# Fitting a minibinder to tRNA(adenine(34)) deaminase

The binder covers a surface of tRNA(adenine(34)) deaminase from Alphaproteobacteria made up of a strand, its flanking loops and parts of nearby helices. Aromatic rings, charged side chains and exposed backbone lie close together here. Plausible as they may seem, all the structures and binding effects below are computed, not measured.

Target sequence: MQLSQITKVALSEAKKAAKKREVPVGAVVFNENDIISKAHNIIFLNNNPLGHAEILALQKAAKKLKTNNLISYNLYVTLEPCIICSYVISKFKIGNLYFGAYDIKNGSVQNGARVFLNSKNIYKPEVYGGIGEKKSQDLLKVFFKDLRKKS

Starting minibinder, 94 residues: QESYFEVMERLYRQQPTEEAREIVNGMLIGARKFLKKRYGFSIYNERDRKFLAELFEQILKNYTLEELKRILALSPEDFEREMERIVRRFPPKR

In silico complex, binder last:
Amino acid sequence: MQLSQITKVALSEAKKAAKKREVPVGAVVFNENDIISKAHNIIFLNNNPLGHAEILALQKAAKKLKTNNLISYNLYVTLEPCIICSYVISKFKIGNLYFGAYDIKNGSVQNGARVFLNSKNIYKPEVYGGIGEKKSQDLLKVFFKDLRKKS
Amino acid sequence: QESYFEVMERLYRQQPTEEAREIVNGMLIGARKFLKKRYGFSIYNERDRKFLAELFEQILKNYTLEELKRILALSPEDFEREMERIVRRFPPKR
């Protein structure tokens, strides 16, 4: 499965979140052949601070595959995971993590805490940032600009 | 002294177009997978990160984007052969 197709699916999920007035983050769990799951942020709609796209996508994949070990699977997310999501990704043992936009404020993979670099005794994915960065970044910029106009 | 993350961000940001950035990312992914398979590379090892940063800087200095695009289009076997040649051309400084 080509990363360009995966990023398009994740961006489509992110746009669904934006239509619901959620931060536009999308996530896809996939392997070489298939998309296993996709999700987008649903934090405010459900009053669930764990309603992050990557957590929801991982939970859907684990339920579908009937396993919490996703070593043979990859995760793409449109925004750099925060500290909580980074540890959740570790718990699911994702083989490869790809993300789009960097998050200087709340990201914790290559910014902030840098969870996988600095933590001991956790499972660590291969990590690739900046994949489809511009489109992910532009979607976030538009969303937050529109929120300021409505205040 | 630049860290691996600072070098890779700089090399990425220097690319003038989104297409160029995609080629650079593809090359990085391919190189890292090759290095892991053939040489046990780990992004979580500081010495390995330093080597990758040095190698990738040399790749971008010595190869055009068209050449990298061609290398990315190779069969898996030919890509591995080309990566081995590149590593021999720019060995670690140790």

The binder's first helix presents F5, Y12 and R13 to the target, its second presents N25, I29, R32 and K36, and a loop adds Y44. Each mutant is made from, and compared with, the working design, meaning the best so far. Mutations always refer to the binder.

## R32F

Problem: Is the R32F mutant predicted to hold the target more tightly?

Solution: Seemingly not; its grip loosens greatly. In helix 2, R32 forms a salt bridge with target E126, hydrogen-bonds to the V127 backbone and rests against Y128. Phenylalanine cannot supply those polar interactions, which may explain why the mutant has no reliable placement.

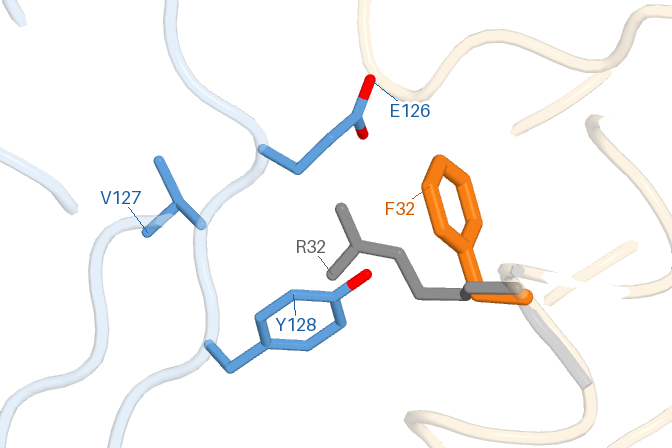
R32F beside target E126, V127 and Y128, with the old side chain gray, the new one orange and target residues blue. In every panel, a dashed line is a polar contact in that particular model; the text counts only contacts that most of the models share.

## N25F/P76N

Problem: Is predicted binding better after N25F/P76N, or not?

Solution: Not. It's far worse. Binder N25 hydrogen-bonds to the backbone of target G130 and touches I131, while P76, in helix 5, makes no lasting contact. The mutant's position is uncertain. Losing the small amide is the likelier cause, though the mutations are not separated.

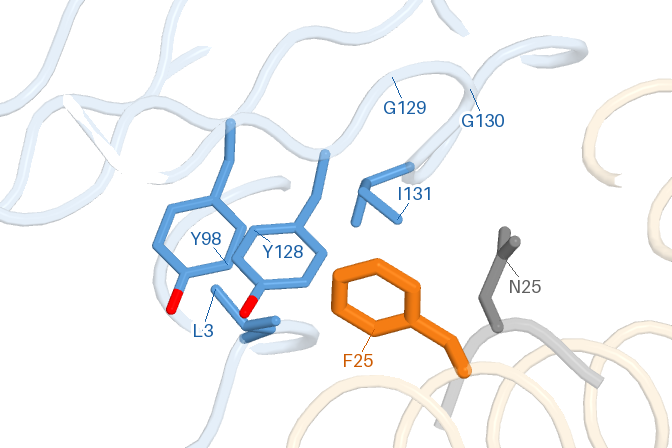
N25F near target Y128, G130 and I131.

## K36N

Problem: Pick the word for the K36N mutant's predicted binding: stronger or weaker?

Solution: Weaker, by far. K36 reaches from helix 2 to form a salt bridge with target E126, which the shorter, neutral asparagine only grazes. A new hydrogen bond from binder K33 to target Y98 and added packing of Y44 against target P125 do not compensate.

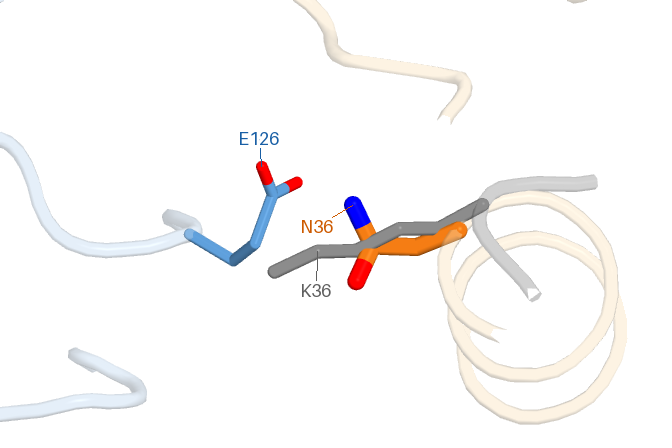
K36N beside target E126.

## I29V/Y44E

Problem: Can you tell whether I29V/Y44E improves or worsens modelled binding?

Solution: Worsens it greatly. Binder I29 sits against target Y98 and Y128. Y44 nestles against target F116, L117 and K124 and hydrogen-bonds to the P125 backbone. No dependable complex emerges, perhaps because both replacements remove nonpolar surface and glutamate brings charge to a greasy patch.

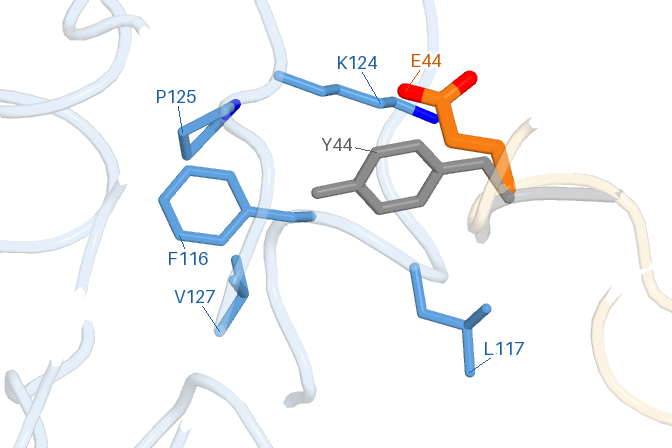
Y44E, laid onto the earlier design's pose, near target F116, L117, K124 and P125.

## R32P/Y44H

Problem: Is the R32P/Y44H mutant expected to hold on more tightly?

Solution: Seemingly not; its grip is far looser, and its placement is unclear. Proline lacks arginine's charge for target E126 and may distort helix 2, while histidine offers target F116 and L117 a smaller, more polar ring. Either could be responsible.

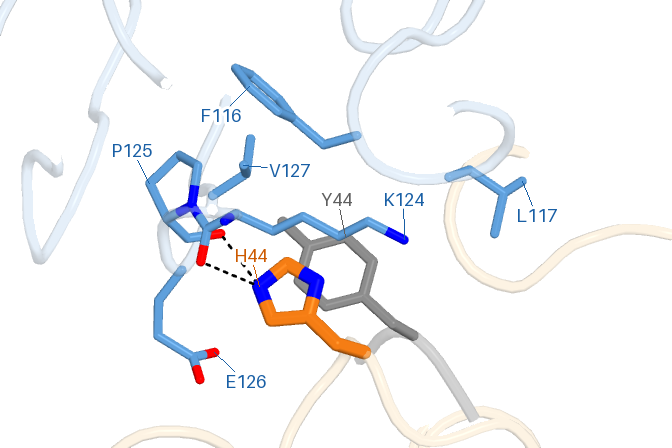
Y44H near target F116, L117, K124 and P125.

## N25W/R32V

Problem: Is computed binding better after N25W/R32V, or not?

Solution: Not. It's much worse, with no trustworthy arrangement on the target. Bulky tryptophan replaces the amide bonded to target G130, and valine cannot reproduce arginine's bonds to target E126 and V127. Both losses plausibly contribute.

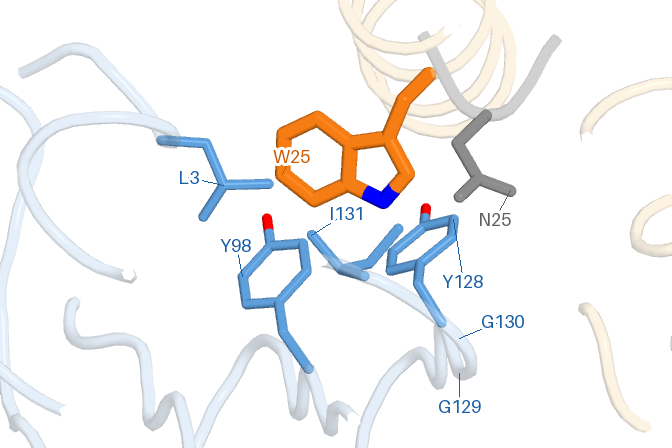
N25W near target Y128, G130 and I131.

## R13P/R49H

Problem: Which word fits the R13P/R49H mutant's predicted binding: stronger or weaker?

Solution: Weaker. Proline removes R13's salt bridge to target E133 and may strain helix 1. In helix 3, R49 only brushes target L117, and histidine makes no persistent contact. R13P therefore seems the likelier cause. Binder K33 gains a hydrogen bond to target Y98 without making up the loss.

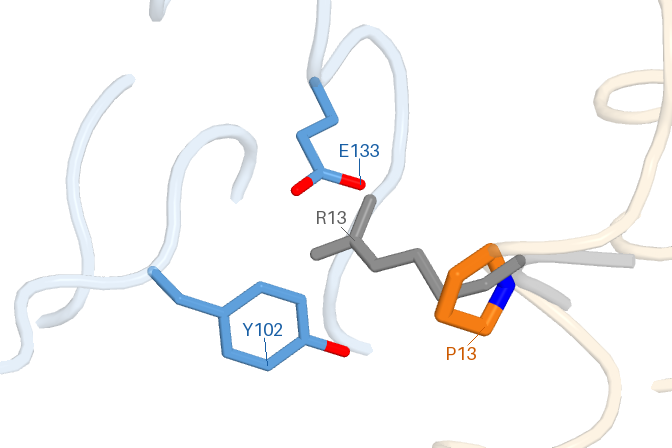
R13P beside target Y102 and E133.

## I29L

Problem: Can you tell whether I29L improves or worsens predicted binding?

Solution: Worsens it. Leucine keeps the contact with target Y128 but loses Y98. Binder Y12 also loses its bond to target G130, and N25 its packing against target I131. Since leucine and isoleucine are equal in size, branching probably matters here.

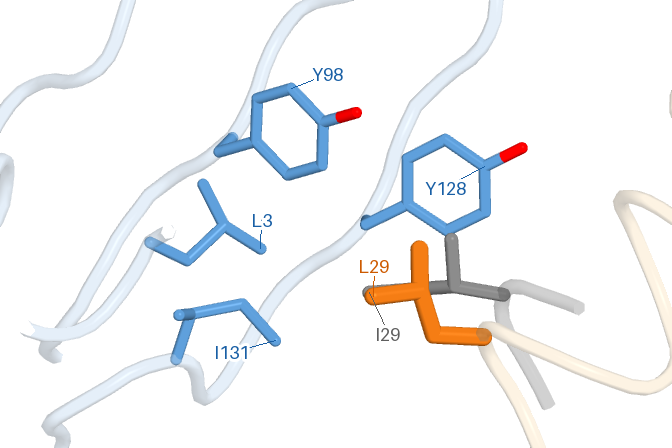
I29L among target L3, Y98, Y128 and I131.

## K36T

Problem: Does the modelled K36T mutant grip the target more tightly?

Solution: Seemingly not; its hold loosens sharply. The salt bridge to target E126 disappears, and threonine finds no regular partner. Together with K36N, this suggests that the position needs length and positive charge.

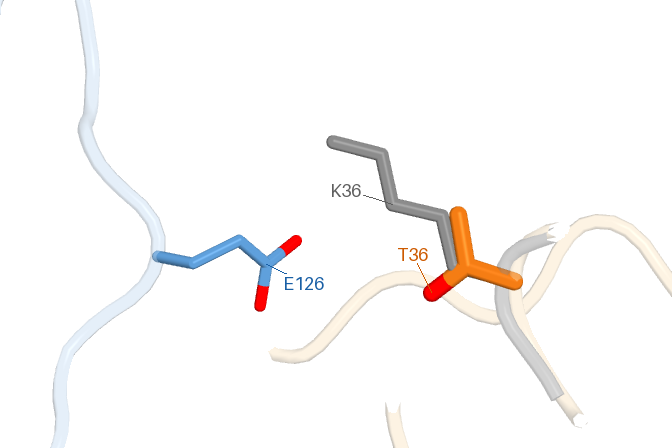
K36T beside target E126.

## L28E

Problem: Is predicted binding better after L28E, or not?

Solution: Better, yes, by a wide margin. L28, in helix 2, has no lasting target contact, whereas glutamate lies against target Y128. Binder K33 gains a hydrogen bond to target Y98, and Y44 gains packing against target P125. Those additions also appear in the weaker K36N mutant, so the gain more likely comes from glutamate itself, whose carbon stem can meet a ring while its charge stays wet. L28E enters the working design.

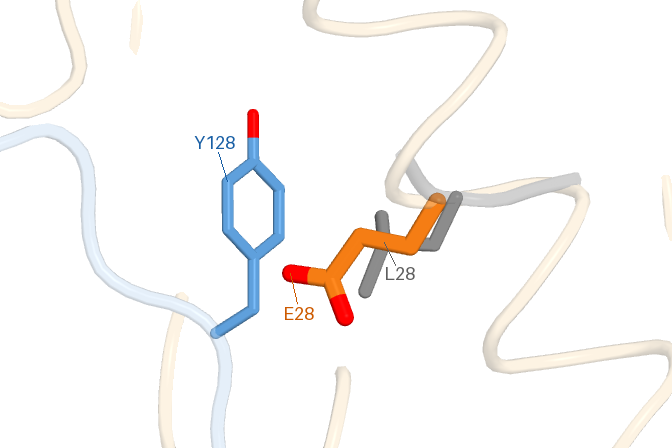
L28E beside target Y128.

## Y12Q

Problem: Pick the word for the Y12Q mutant's computed binding: stronger or weaker?

Solution: Stronger. In helix 1, tyrosine hydrogen-bonds to target E133 and the G130 backbone, and leans on E133. Glutamine bonds instead to target Y102 and the G129 backbone, so a slimmer, flexible amide may fit better. The gain comes although binder F5 loses packing with target L117, Y44 loses packing with P125, and K33 loses its bond to Y98. Y12Q is carried forward.

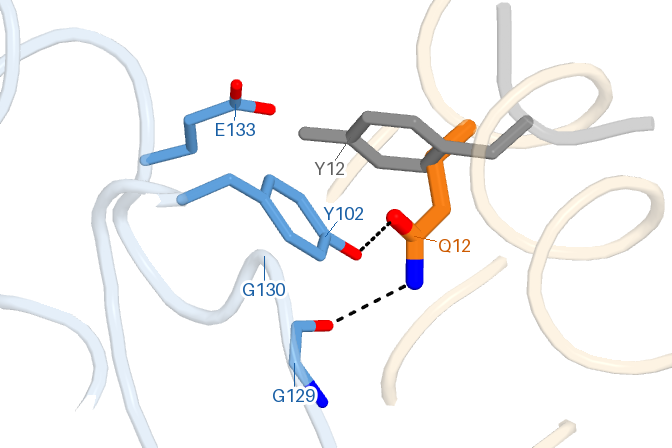
Y12Q among target Y102, G129, G130 and E133.

## R32K

Problem: Can you tell whether R32K improves or worsens modelled binding?

Solution: Worsens it greatly. Lysine retains the contacts with target V127 and Y128 but loses the E126 salt bridge, and binder Q12 lets go of target Y102. Charge alone appears insufficient: arginine's broad, forked tip can engage backbone and carboxylate at once.

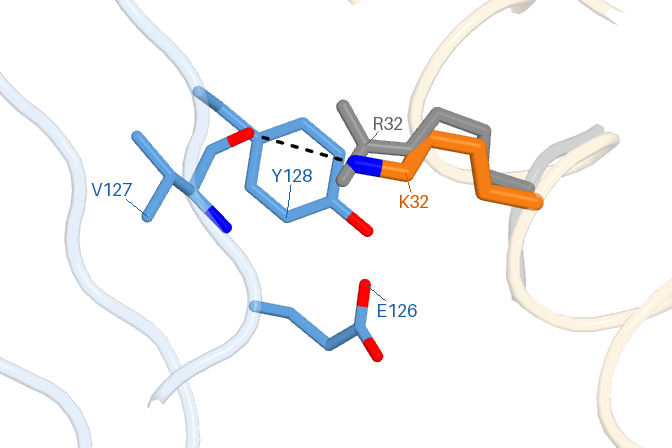
R32K beside target E126, V127 and Y128.

## F5I/R21M

Problem: Is the F5I/R21M mutant predicted to cling more tightly?

Solution: Seemingly not; its grip loosens. Isoleucine touches target Q110, as F5 does in the working design. In helix 2, R21 forms a salt bridge with target E133, which neutral methionine scarcely meets. That lost pairing is a reasonable suspect, though F5I may contribute.

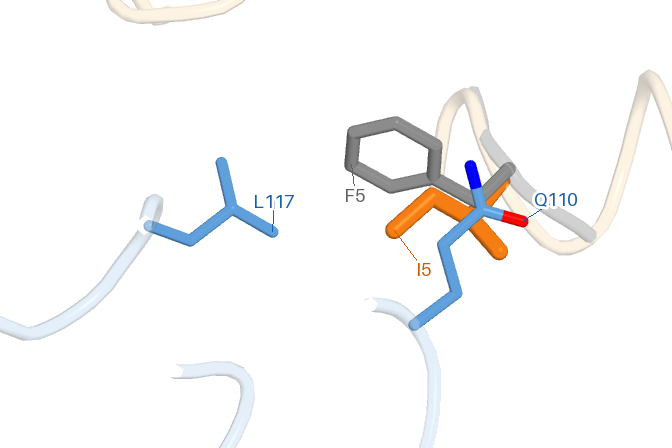
F5I near target Q110 and L117.

## P92R

Problem: Is binding expected to be better after P92R, or not?

Solution: Not better; about unchanged. Neither proline nor arginine engages the target steadily from this loop near the binder's end. The working design keeps P92.

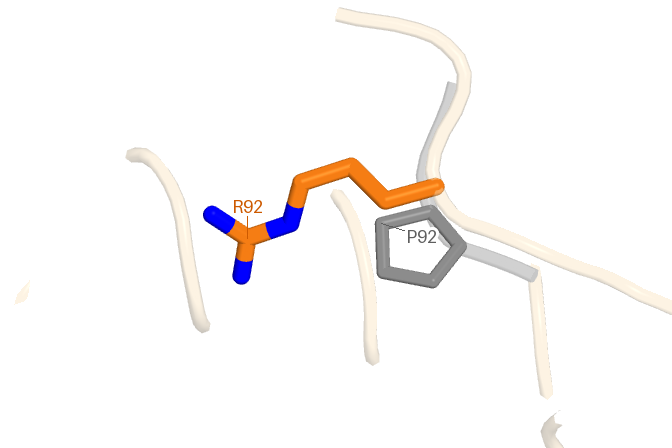
P92R, with no target residue close enough to draw.

## R13V/I29F

Problem: Which word suits the R13V/I29F mutant's predicted binding: stronger or weaker?

Solution: Much weaker, and the complex cannot be placed reliably. Valine cannot form R13's salt bridge to target E133, while phenylalanine may crowd target Y98 and Y128 where isoleucine fits. Their separate effects are unknown.

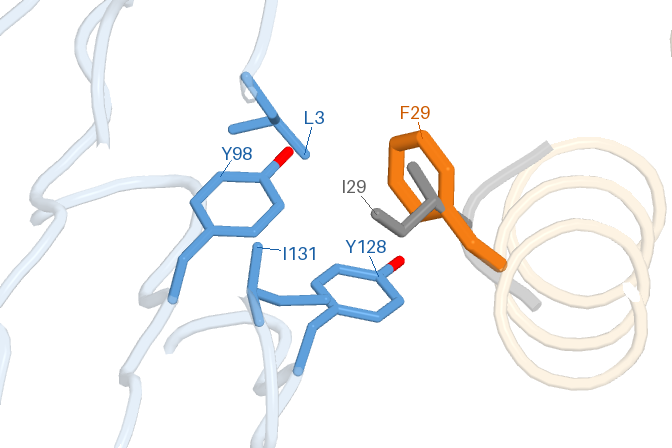
I29F among target L3, Y98, Y128 and I131.

## S3D/E9K

Problem: Can you tell whether S3D/E9K improves or worsens computed binding?

Solution: Improves it. In the binder's opening loop, S3 has no stable partner, but aspartate forms a salt bridge with target R114. In helix 1, lysine rests against target Y102 just as E9 does, while binder Q12 loses its bond to that tyrosine. The new charge pair may explain the gain, but neither mutation is tested alone. Both join the working design.

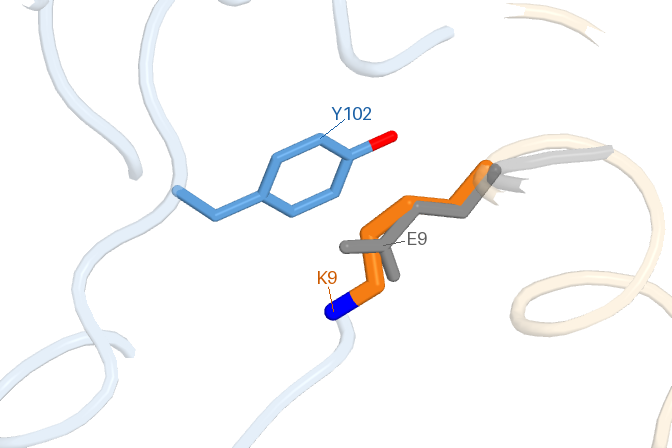
E9K beside target Y102.

## F41V

Problem: Is the F41V mutant predicted to hold the target more tightly?

Solution: Seemingly not; its grip stays similar. This binder loop position makes no sustained target contact with either side chain, so F41 stays.

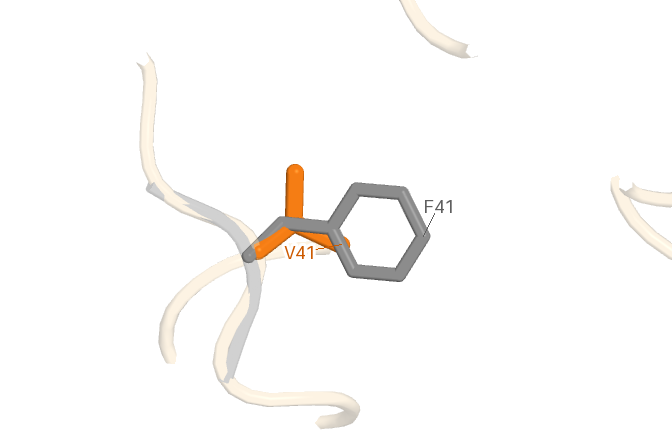
F41V, with no target residue near enough to show.

## What the target wants from a binder

The best design carries S3D/E9K/Y12Q/L28E. It is predicted to bind far better than the start, through a confidently modelled interface.

Final sequence: QEDYFEVMKRLQRQQPTEEAREIVNGMEIGARKFLKKRYGFSIYNERDRKFLAELFEQILKNYTLEELKRILALSPEDFEREMERIVRRFPPKR

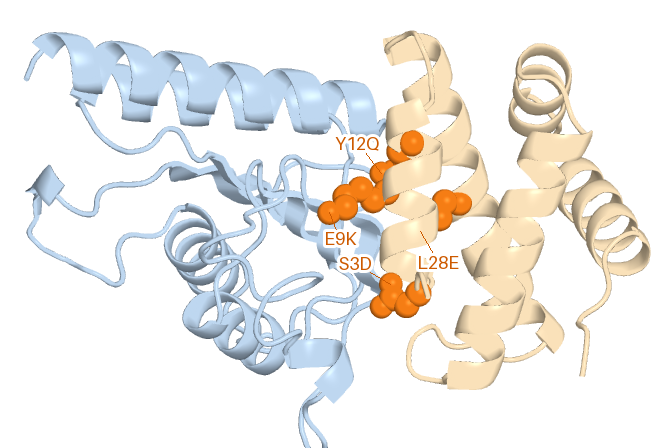
The whole final complex, with the target pale blue, the binder pale orange and side chains that differ from the start as orange spheres.

The predictions favor an interface built around binder helix 2 and the target strand from E126 to Y128. They prefer arginine at 32 and lysine at 36 to pair with target E126, isoleucine at 29 to span Y98 and Y128, and glutamate at 28 against Y128. On helix 1, they favor glutamine at 12, facing the target's G129 backbone.

Paired mutations give more tentative support to a small amide at binder position 25, tyrosine at 44 against target F116 and L117, arginines at 13 and 21 near target E133, and aspartate at 3 with lysine at 9, facing target R114 and Y102 respectively.

The predictions argue against short, neutral side chains at binder position 36 and even the conservative swaps I29L and R32K. Less certainly, they also disfavor bulky rings at 25 or 29 and prolines in the contacting helices.